The target is ribosome-binding factor A from the Parcubacteria group.

Target sequence: MNYRSERLTKVFEEELSRIIERELEFPGAIVTITSVQFSDKLEHANIGFSVFPSEKAEESLETLNENKFELRRTLAKKVTMKTMPQIDFKIDHGSENAAVVEKLLIDDNNK

Starting antibody Fv, numbered sequentially along its heavy (H:) and light (L:) chains: VH: EVKLHQSGAELVNPGASVKISCKAPGYTPSPINREWVKQRPGHGLEWIGEIRPRTGKPNYNEKFKDKATFTADTSSNTAYMQLSSLTSDDSAVYYCAKGQYKYWGQGTTVTVSS VL: DIELTQSPSSMYASLGERVTITCKASQDVHDSVNWFQQKPGKSPKTLIYHTDVLADGVPSRFSGSGSGQDYSLIISSLEFEDMGIYYCLQAYDDPLTFGGGTKLELK

This is the structural model for those sequences.
């Protein structure tokens, strides 16, 4: 029943994460998309993200918000949707430990 | 107010090249792209293309791909557009913009002498 | 290329009048429409982006609406400072394209 919706959410999250990583800088911080939640009519996508270290969270949110319309425009070229939802970013404080684990895995892979 | 600062007016000979700069203030957040627009007197606006400064990846309007070349210097928050093989049709005001045109430069007038 | 047709190309209006400028796209542009005001000798100034999002510092008498192929800029009560040329832009598909402009003059 919701298999296409779950696949769409995964593709959206993966492509948005790739665009953010490639095209934006977050000096002194690691920003990780943690969730994508579409509104009932796909008018909005609420994007949860985590930041390490957490002190950089508000600065990172500002960077994402300043670019959210260009992020949407870029994403619309890579994900097939009838209407690309508006993107709204929200800090996910509950996944701070997940961001730390991800950094440790990245460092291990690099050395 | 937040404004993009462009280089000054240019008077050039036919066949020459010109390079226009477009500098953003040194504030964060970092810009994702820089747009370029041509406006001839009384003729409206044409999109030339954009550049993604962090990757250096340009995206050109097909009409301008042999006319314009985009570069960027992320350390100075400056984007550049070079116009080559100038003709009288290239005489125009050129604007840069960012953030889905939320922010515009003041324009750079290029005049190609006859 | 997506063609944008603005209507009217020029108009006269009185102070306090409600003004509507339309922008018709040759295909669905999925709400990716921006509106600009340009005064003589000045760079364009963004009024509305994303169909209906008012830009910072723009008076609330400006609003935008539309969907699909049909979009409008509305000035609820015209003021003297609103004279100038208005343009729409579609940012849905490359190449990005502008409308031909609407010159708004005081009656």
């Amino acid at each position: 029943m919701n298999y296409r919706s779950e696949r769409l959410t995964k593709v959206f999250e993966e492509e948005l994460s790739r665009i953010i990583e490639r095209e934006l800088e977050f000096p002194g911080a690691i920003v990780t998309i943690t969730s994508v939640q579409f509104s009932d009519k796909l008018e909005h996508a609420n994007i949860g993200f985590s930041v390490f270290p957490s002190e950089k969270a508000e600065e990172s949110l500002e960077t994402l918000n300043e670019n959210k319309f260009e992020l949407r425009r870029t994403l619309a070229k890579k994900v097939t949707m009838k209407t690309m939802p508006q993107i709204d970013f929200k800090i996910d404080h509950g996944s701070e430990n997940a961001a730390v684990v991800e950094k440790l895995l990245i460092d291990d892979n690099n050395k | 107010e937040v404004k993009l600062h462009q280089s000054g007016a240019e008077l050039v000979n036919p066949g020459a090249s010109v390079k226009i700069s477009c500098k953003a203030p040194g504030y964060t957040p970092s810009p994702i792209n820089r747009e370029w627009v041509k406006q001839r007197p009384g003729h409206g606006l044409e999109w030339i293309g954009e550049i993604r400064p962090r990757t250096g990846k340009p995206n050109y309007n097909e009409k301008f791909k042999d006319k314009a070349t985009f570069t960027a210097d992320t350390s100075s928050n400056t984007a550049y557009m070079q116009l080559s093989s100038l003709t009288s049709d290239d005489s125009a005001v050129y604007y840069c913009a960012k953030g889905q045109y939320k922010y515009w430069g003041q324009g750079t007038t290029v005049t190609v002498s006859s | 290329d997506i063609e944008l047709t603005q209507s009217p190309s020029s108009m006269y209006a009185s102070l306090g009048e409600r003004v509507t400028i339309t922008c018709k796209a040759s295909q669905d542009v999925h709400d990716s429409v921006n509106w600009f005001q340009q005064k003589p000798g000045k760079s364009p100034k963004t009024l509305i982006y994303h169909t209906d999002v008012l830009a910072d510092g723009v008076p609330s008498r400006f609003s935008g609406s539309g969907s699909g192929q049909d979009y409008s800029l509305i000035i609820s009560s015209l003021e003297f400072e609103d004279m100038g040329i208005y343009y729409c832009l579609q940012a849905y598909d490359d190449p990005l394209t502008f409308g031909g402009g609407t010159k708004l003059e005081l009656k």

All structures and outcomes here are computed predictions, and none has been tested by experiment.

The first step substitutes P to Y at position H:29, where the proline rests against the target's helical residues E62, T63 and E66. Does the variant bind more or less avidly than the starting design?

Less avidly, by prediction, so the starting design remains the incumbent. The variant has no reliable pose from which to read contacts. Tyrosine may be too bulky here, or the loop may need proline's rigidity.

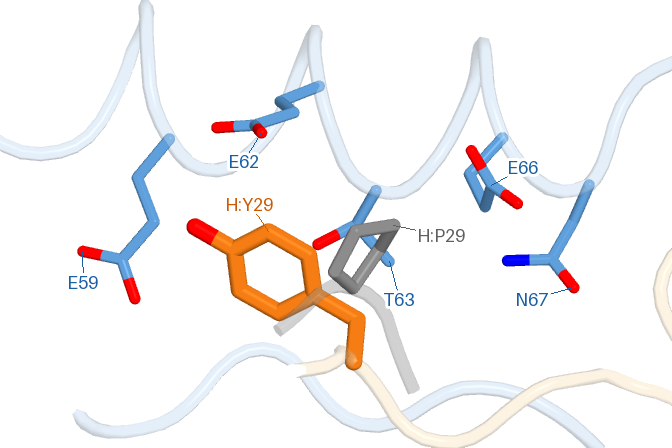
H:P29Y, laid onto the earlier pose near target E62, T63 and E66, with the old side chain gray, the new one orange and the target blue. The close-ups each come from a single predicted structure, whose polar contacts are dashed; a bond that most other predictions lack is treated as absent in the text.

True or false: substituting P to A at position H:31, where proline only grazes the target's N67, strengthens binding?

True, the predicted gain is large, and this becomes the incumbent. Alanine only brushes target E23, L24 and N67, but H:Q100 now lies against E66 and N67 and hydrogen-bonds to the E66 backbone. Removing the proline ring probably lets CDR-H1 relax and the neighbouring loop settle closer.

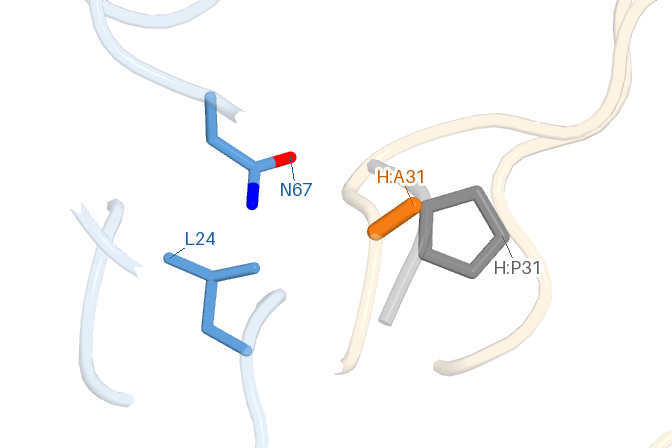
H:P31A beside target L24 and N67.

H:Q100 in CDR-H3 hydrogen-bonds to the backbone of target E66, F69 and E70 and lies against E66, N67 and F69. Is Q to Y at position H:100 better or worse than the incumbent?

Better; predicted binding improves, and the substitution is kept. Tyrosine gives up those hydrogen bonds and rests on F69 and E70. A broad ring beside the exposed F69 seems to be worth more than a flexible polar side chain.

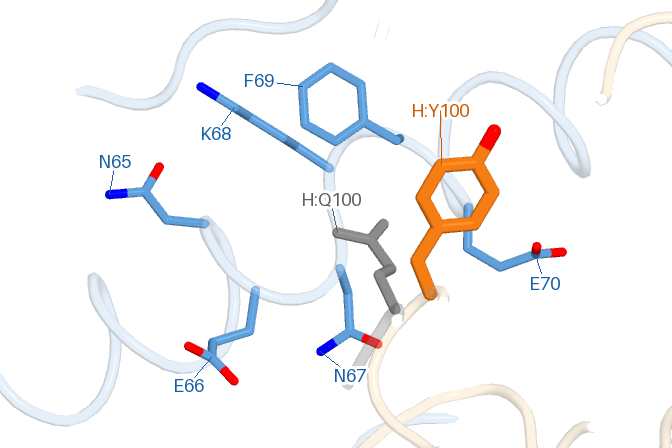
H:Q100Y along the target stretch from N65 to E70.

H:R52 forms salt bridges with target E23 and E70 and a hydrogen bond with T74, while H:T55 leans on R22. Do R to K at position H:52 and T to S at position H:55 together enhance binding?

Yes, they enhance predicted binding, and both carry forward. Lysine keeps only its packing against E23, while serine leaves R22 and hydrogen-bonds to E23. The smaller pair may fit around E23 more comfortably, but neither substitution can be credited alone.

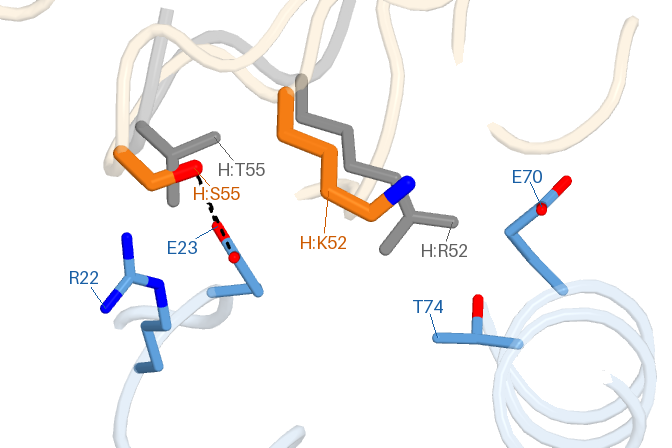
H:R52K and H:T55S with target R22, E23, E70 and T74.

L:A91 in CDR-L3 scarcely reaches the target's R73. Does A to V at position L:91 favour or disfavour binding?

It does neither in the model, and the incumbent stays. Valine is just as marginal to R73, so its extra carbons apparently find little to cover. A close approach between the like charges of H:E35 and target E70 disappears without evident benefit.

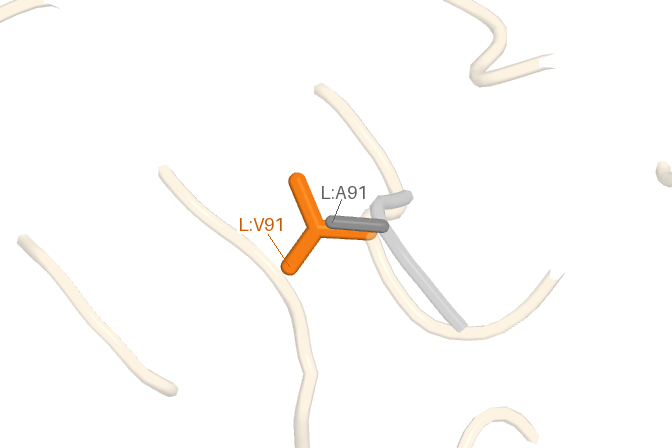
L:A91V, with no target residue near enough to draw.

H:K102 lies against the target's E66 and forms a salt bridge with it. Does binding get worse or better with K to G at position H:102?

Worse, the prediction says, so lysine stays. Glycine makes no lasting contact, and H:P29 also loses target E62 and T63. A new salt bridge from H:E35 to R73 does not make up for this. The lysine probably secures this acidic end of the helix, though glycine may also loosen CDR-H3.

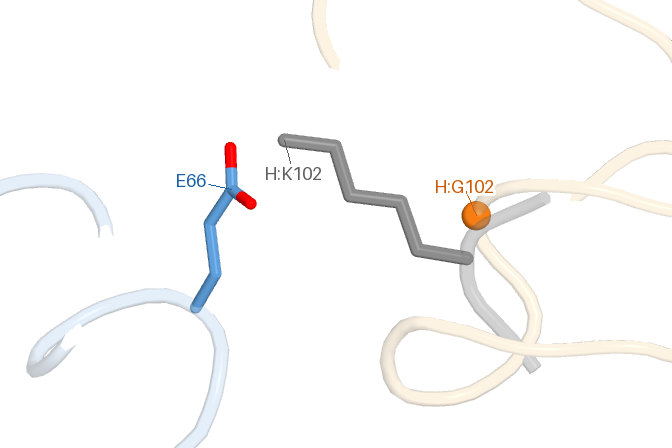
H:K102G opposite target E66.

L:L96 sits against the target's R73. With N to replace it, that is, L to N at position L:96, is binding more or less avid than the incumbent's?

Less avid, as computed, and leucine is retained. Asparagine hydrogen-bonds to R73 instead of packing against it, and H:E35 gains a salt bridge there, but H:P29 and H:K102 lose packing around E62, T63 and E66. Arginine has a long hydrocarbon stem, which a nonpolar neighbour may suit best.

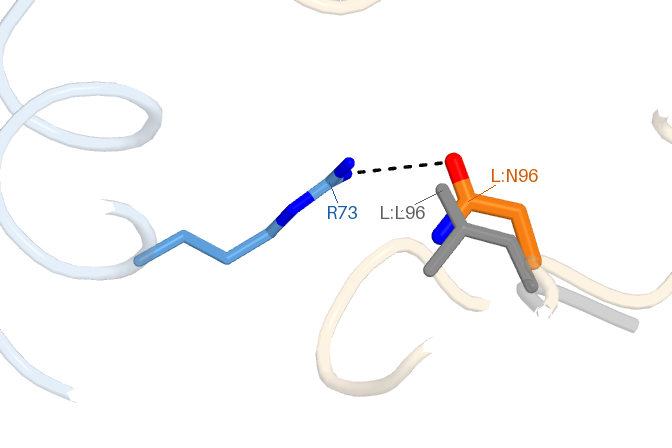
L:L96N next to target R73.

H:S30 touches target E25 and hydrogen-bonds to its backbone. H:I32 nestles among E23, L24, N67, E70 and L71, and both residues bond to N67 through their own backbones. True or false: S to D at position H:30 with I to F at position H:32 strengthens binding?

False; predicted binding weakens, and the pair is dropped. The hydrogen bonds survive and phenylalanine reaches further, to I19 and T74, but H:P29, H:R54 and H:K102 each lose some hold on the target. The ring may wedge the surfaces apart, or aspartate may be unwelcome near acidic E25; this step cannot separate the two.

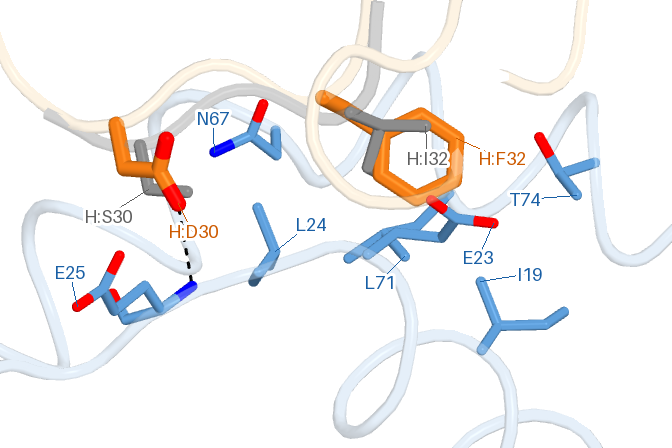
H:I32F and H:S30D among target I19, E23, L24, E25, N67, L71 and T74.

H:A31 lightly touches target E23, L24 and N67, and H:G99 just reaches E66. Would A to Q at position H:31 with G to K at position H:99 be better or worse than the incumbent?

Much worse; predicted binding drops sharply, and neither is kept. No dependable pose emerges. Both substitutions put long side chains where very small ones sat, so crowding is plausible, but either could be responsible.

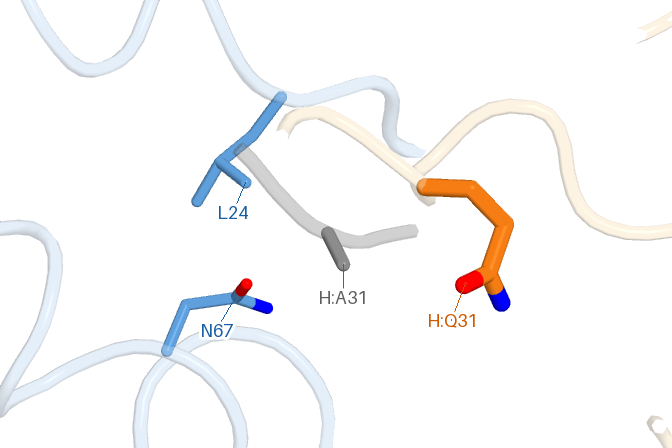
H:A31Q near target L24 and N67.

Does G to S at position H:99, the glycine at the fringe of target E66, enhance binding?

No, modelled binding is about the same, and the incumbent stands. Serine also has only a glancing contact with E66. The position evidently accepts a small side chain without gaining from it.

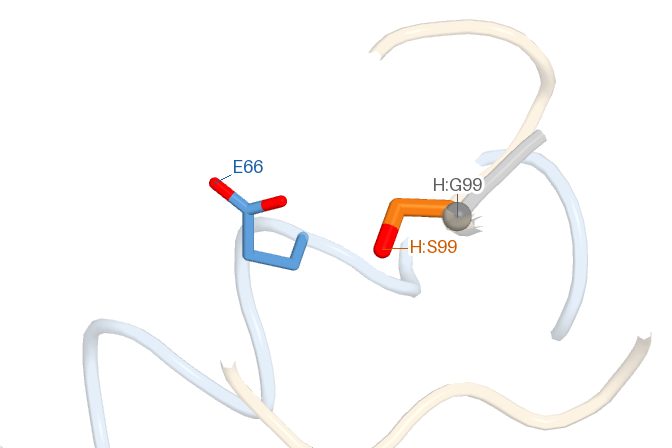
H:G99S beside target E66.

H:R54 hydrogen-bonds to the backbone of target E21 and L24, lies across E23, L24 and E25, and forms a salt bridge with E25. Does R to H at position H:54 favour or disfavour binding?

Neither, according to the prediction, so arginine stays. Histidine rests on E23 and E25 but loses the salt bridge and hydrogen bonds. The contacts do not explain so little change, although exposed polar bonds often add little because water competes for them.

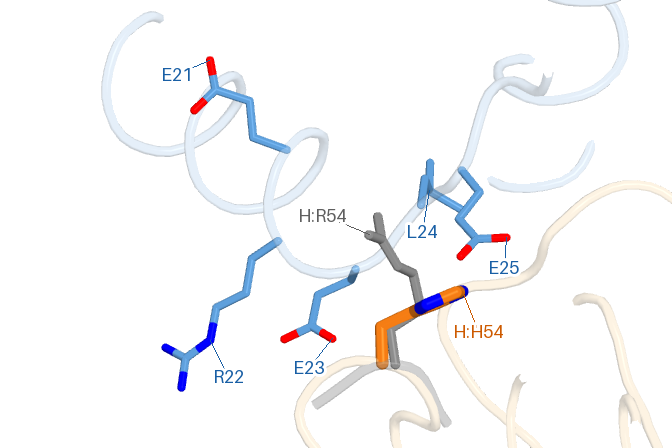
H:R54H against target residues E21 to E25.

L:H50 lies against target F69 and the strand residue Q86, to which it also hydrogen-bonds. Does binding get worse or better with H to R at position L:50?

Most likely neither, judging by the model, and histidine is retained. Arginine still covers F69 and Q86, but lacks the hydrogen bond and brings its charge near the target's R72. The shared packing may be what counts here.

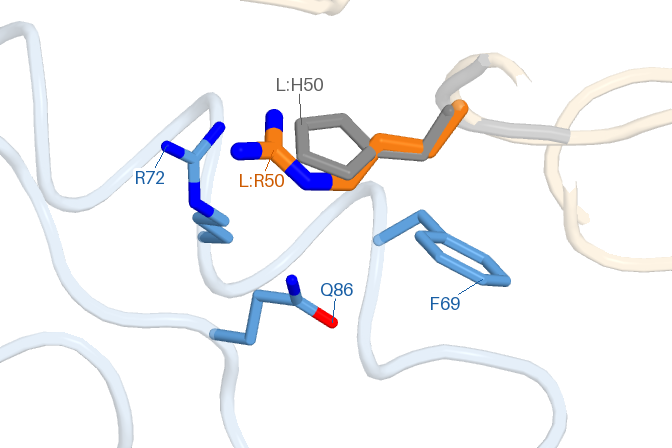
L:H50R with target F69, R72 and Q86.

H:I32 fills the space among target E23, L24, N67, E70 and L71, with a backbone hydrogen bond to N67. Does I to Y at position H:32 bind more or less avidly than the incumbent?

Far less avidly, in the prediction, and isoleucine stays. Tyrosine touches only L24, while H:S30 loses E25 and H:K102 no longer packs against E66. This partly hydrophobic recess seems unable to take a large ring with a polar tip. Phenylalanine did enter it earlier, though that paired variant also fell behind.

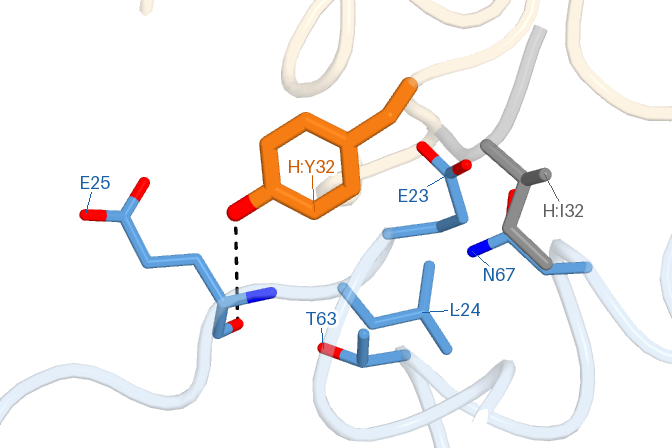
H:I32Y, with the old binder laid onto the new pose, near target E23, L24, E25, T63 and N67.

H:E50 forms a salt bridge with target R73 but also sits near the like-charged E70. True or false: E to R at position H:50 strengthens binding?

False; computed binding is much weaker, so glutamate is kept. Arginine now faces the positive R73, and the pose shifts, costing the H:R54 salt bridge to E25 as well as contacts from H:K102 and H:Y103 to E66. Pairing with R73 appears to matter more than avoiding E70.

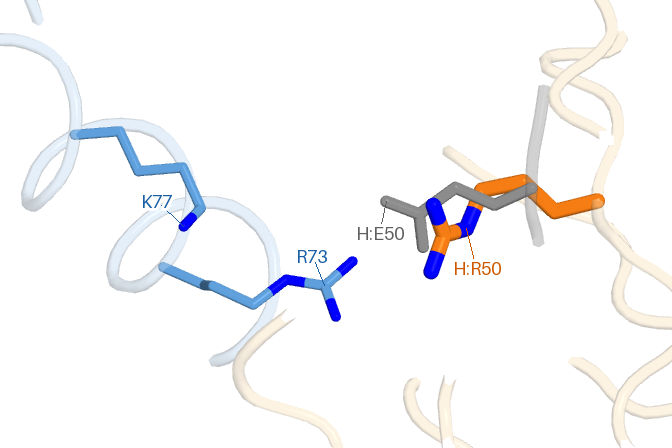
H:E50R facing target R73 and K77.

Is L to Y at position L:96, the leucine that rests on target R73, better or worse than the incumbent?

Worse; predicted binding falls, and leucine again stays. Tyrosine both packs against R73 and hydrogen-bonds to it, but L:V53 loses touch with F69. Since asparagine also offered a hydrogen bond and fell behind, leucine's size and nonpolar character probably seat the light chain better.

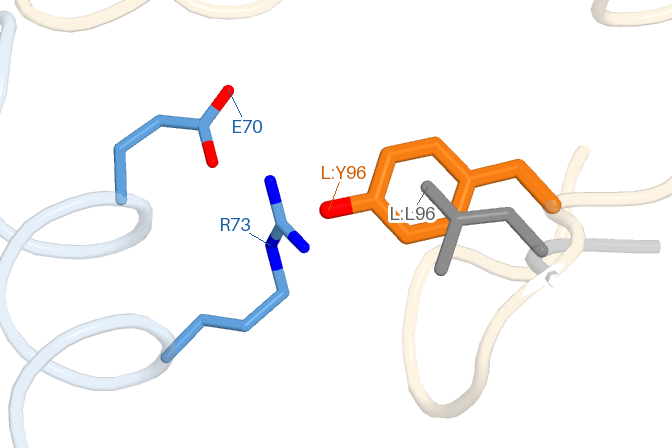
L:L96Y with target E70 and R73.

H:S30 touches target E25 and makes hydrogen bonds with the E25 backbone and N67, while H:S55 hydrogen-bonds to E23. Do S to A at position H:30 and S to G at position H:55 enhance binding?

No, they greatly reduce predicted binding, and both serines remain. Alanine only rests on E25, and glycine has no stable contact. H:I32 also loses L71, and H:R54 stops packing against L24 and E25. The hydroxyls probably help fasten the binder along E23 to E25, though their separate shares are unknown.

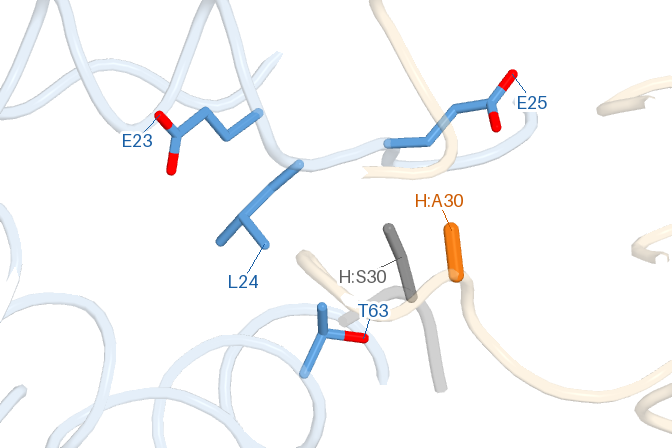
H:S30A near target E23, L24, E25 and T63.

The best design overall carries H:P31A, H:Q100Y, H:R52K and H:T55S. It has a confidently modelled interface and is predicted to bind far better than the start.

Its sequence: VH: EVKLHQSGAELVNPGASVKISCKAPGYTPSAINREWVKQRPGHGLEWIGEIKPRSGKPNYNEKFKDKATFTADTSSNTAYMQLSSLTSDDSAVYYCAKGYYKYWGQGTTVTVSS VL: DIELTQSPSSMYASLGERVTITCKASQDVHDSVNWFQQKPGKSPKTLIYHTDVLADGVPSRFSGSGSGQDYSLIISSLEFEDMGIYYCLQAYDDPLTFGGGTKLELK

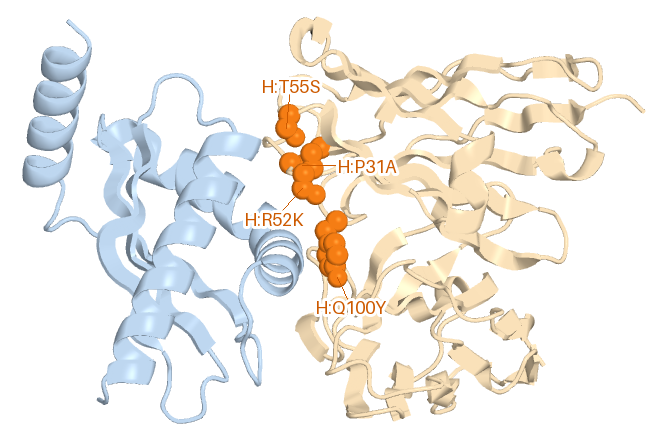
The final complex, with the target pale blue, the binder pale orange and the side chains that differ from the start as orange spheres.

What, then, does this target want from a binder?

The predictions favour a compact CDR-H1, with proline at H:29, alanine at H:31 and isoleucine at H:32 reaching between target L24 and L71. Along the helix, they favour tyrosine at H:100 against F69 and lysine at H:102 opposite E66. Target R73 is best met by an acid at H:50 and nonpolar leucine at L:96. Near E23 to E25, small hydroxyl side chains at H:30 and H:55, with lysine at H:52, fare best, though these were only changed in pairs. H:54, H:99, L:50 and L:91 each tolerate an alternative without predicted gain.

The predictions disfavour tyrosine at H:29 or H:32, long side chains at H:31 and H:99 together, a positive charge at H:50, and removing the side chain at H:102 or both serine hydroxyls. An added hydrogen bond or contact does not help in these models when the rest of the interface loosens around it.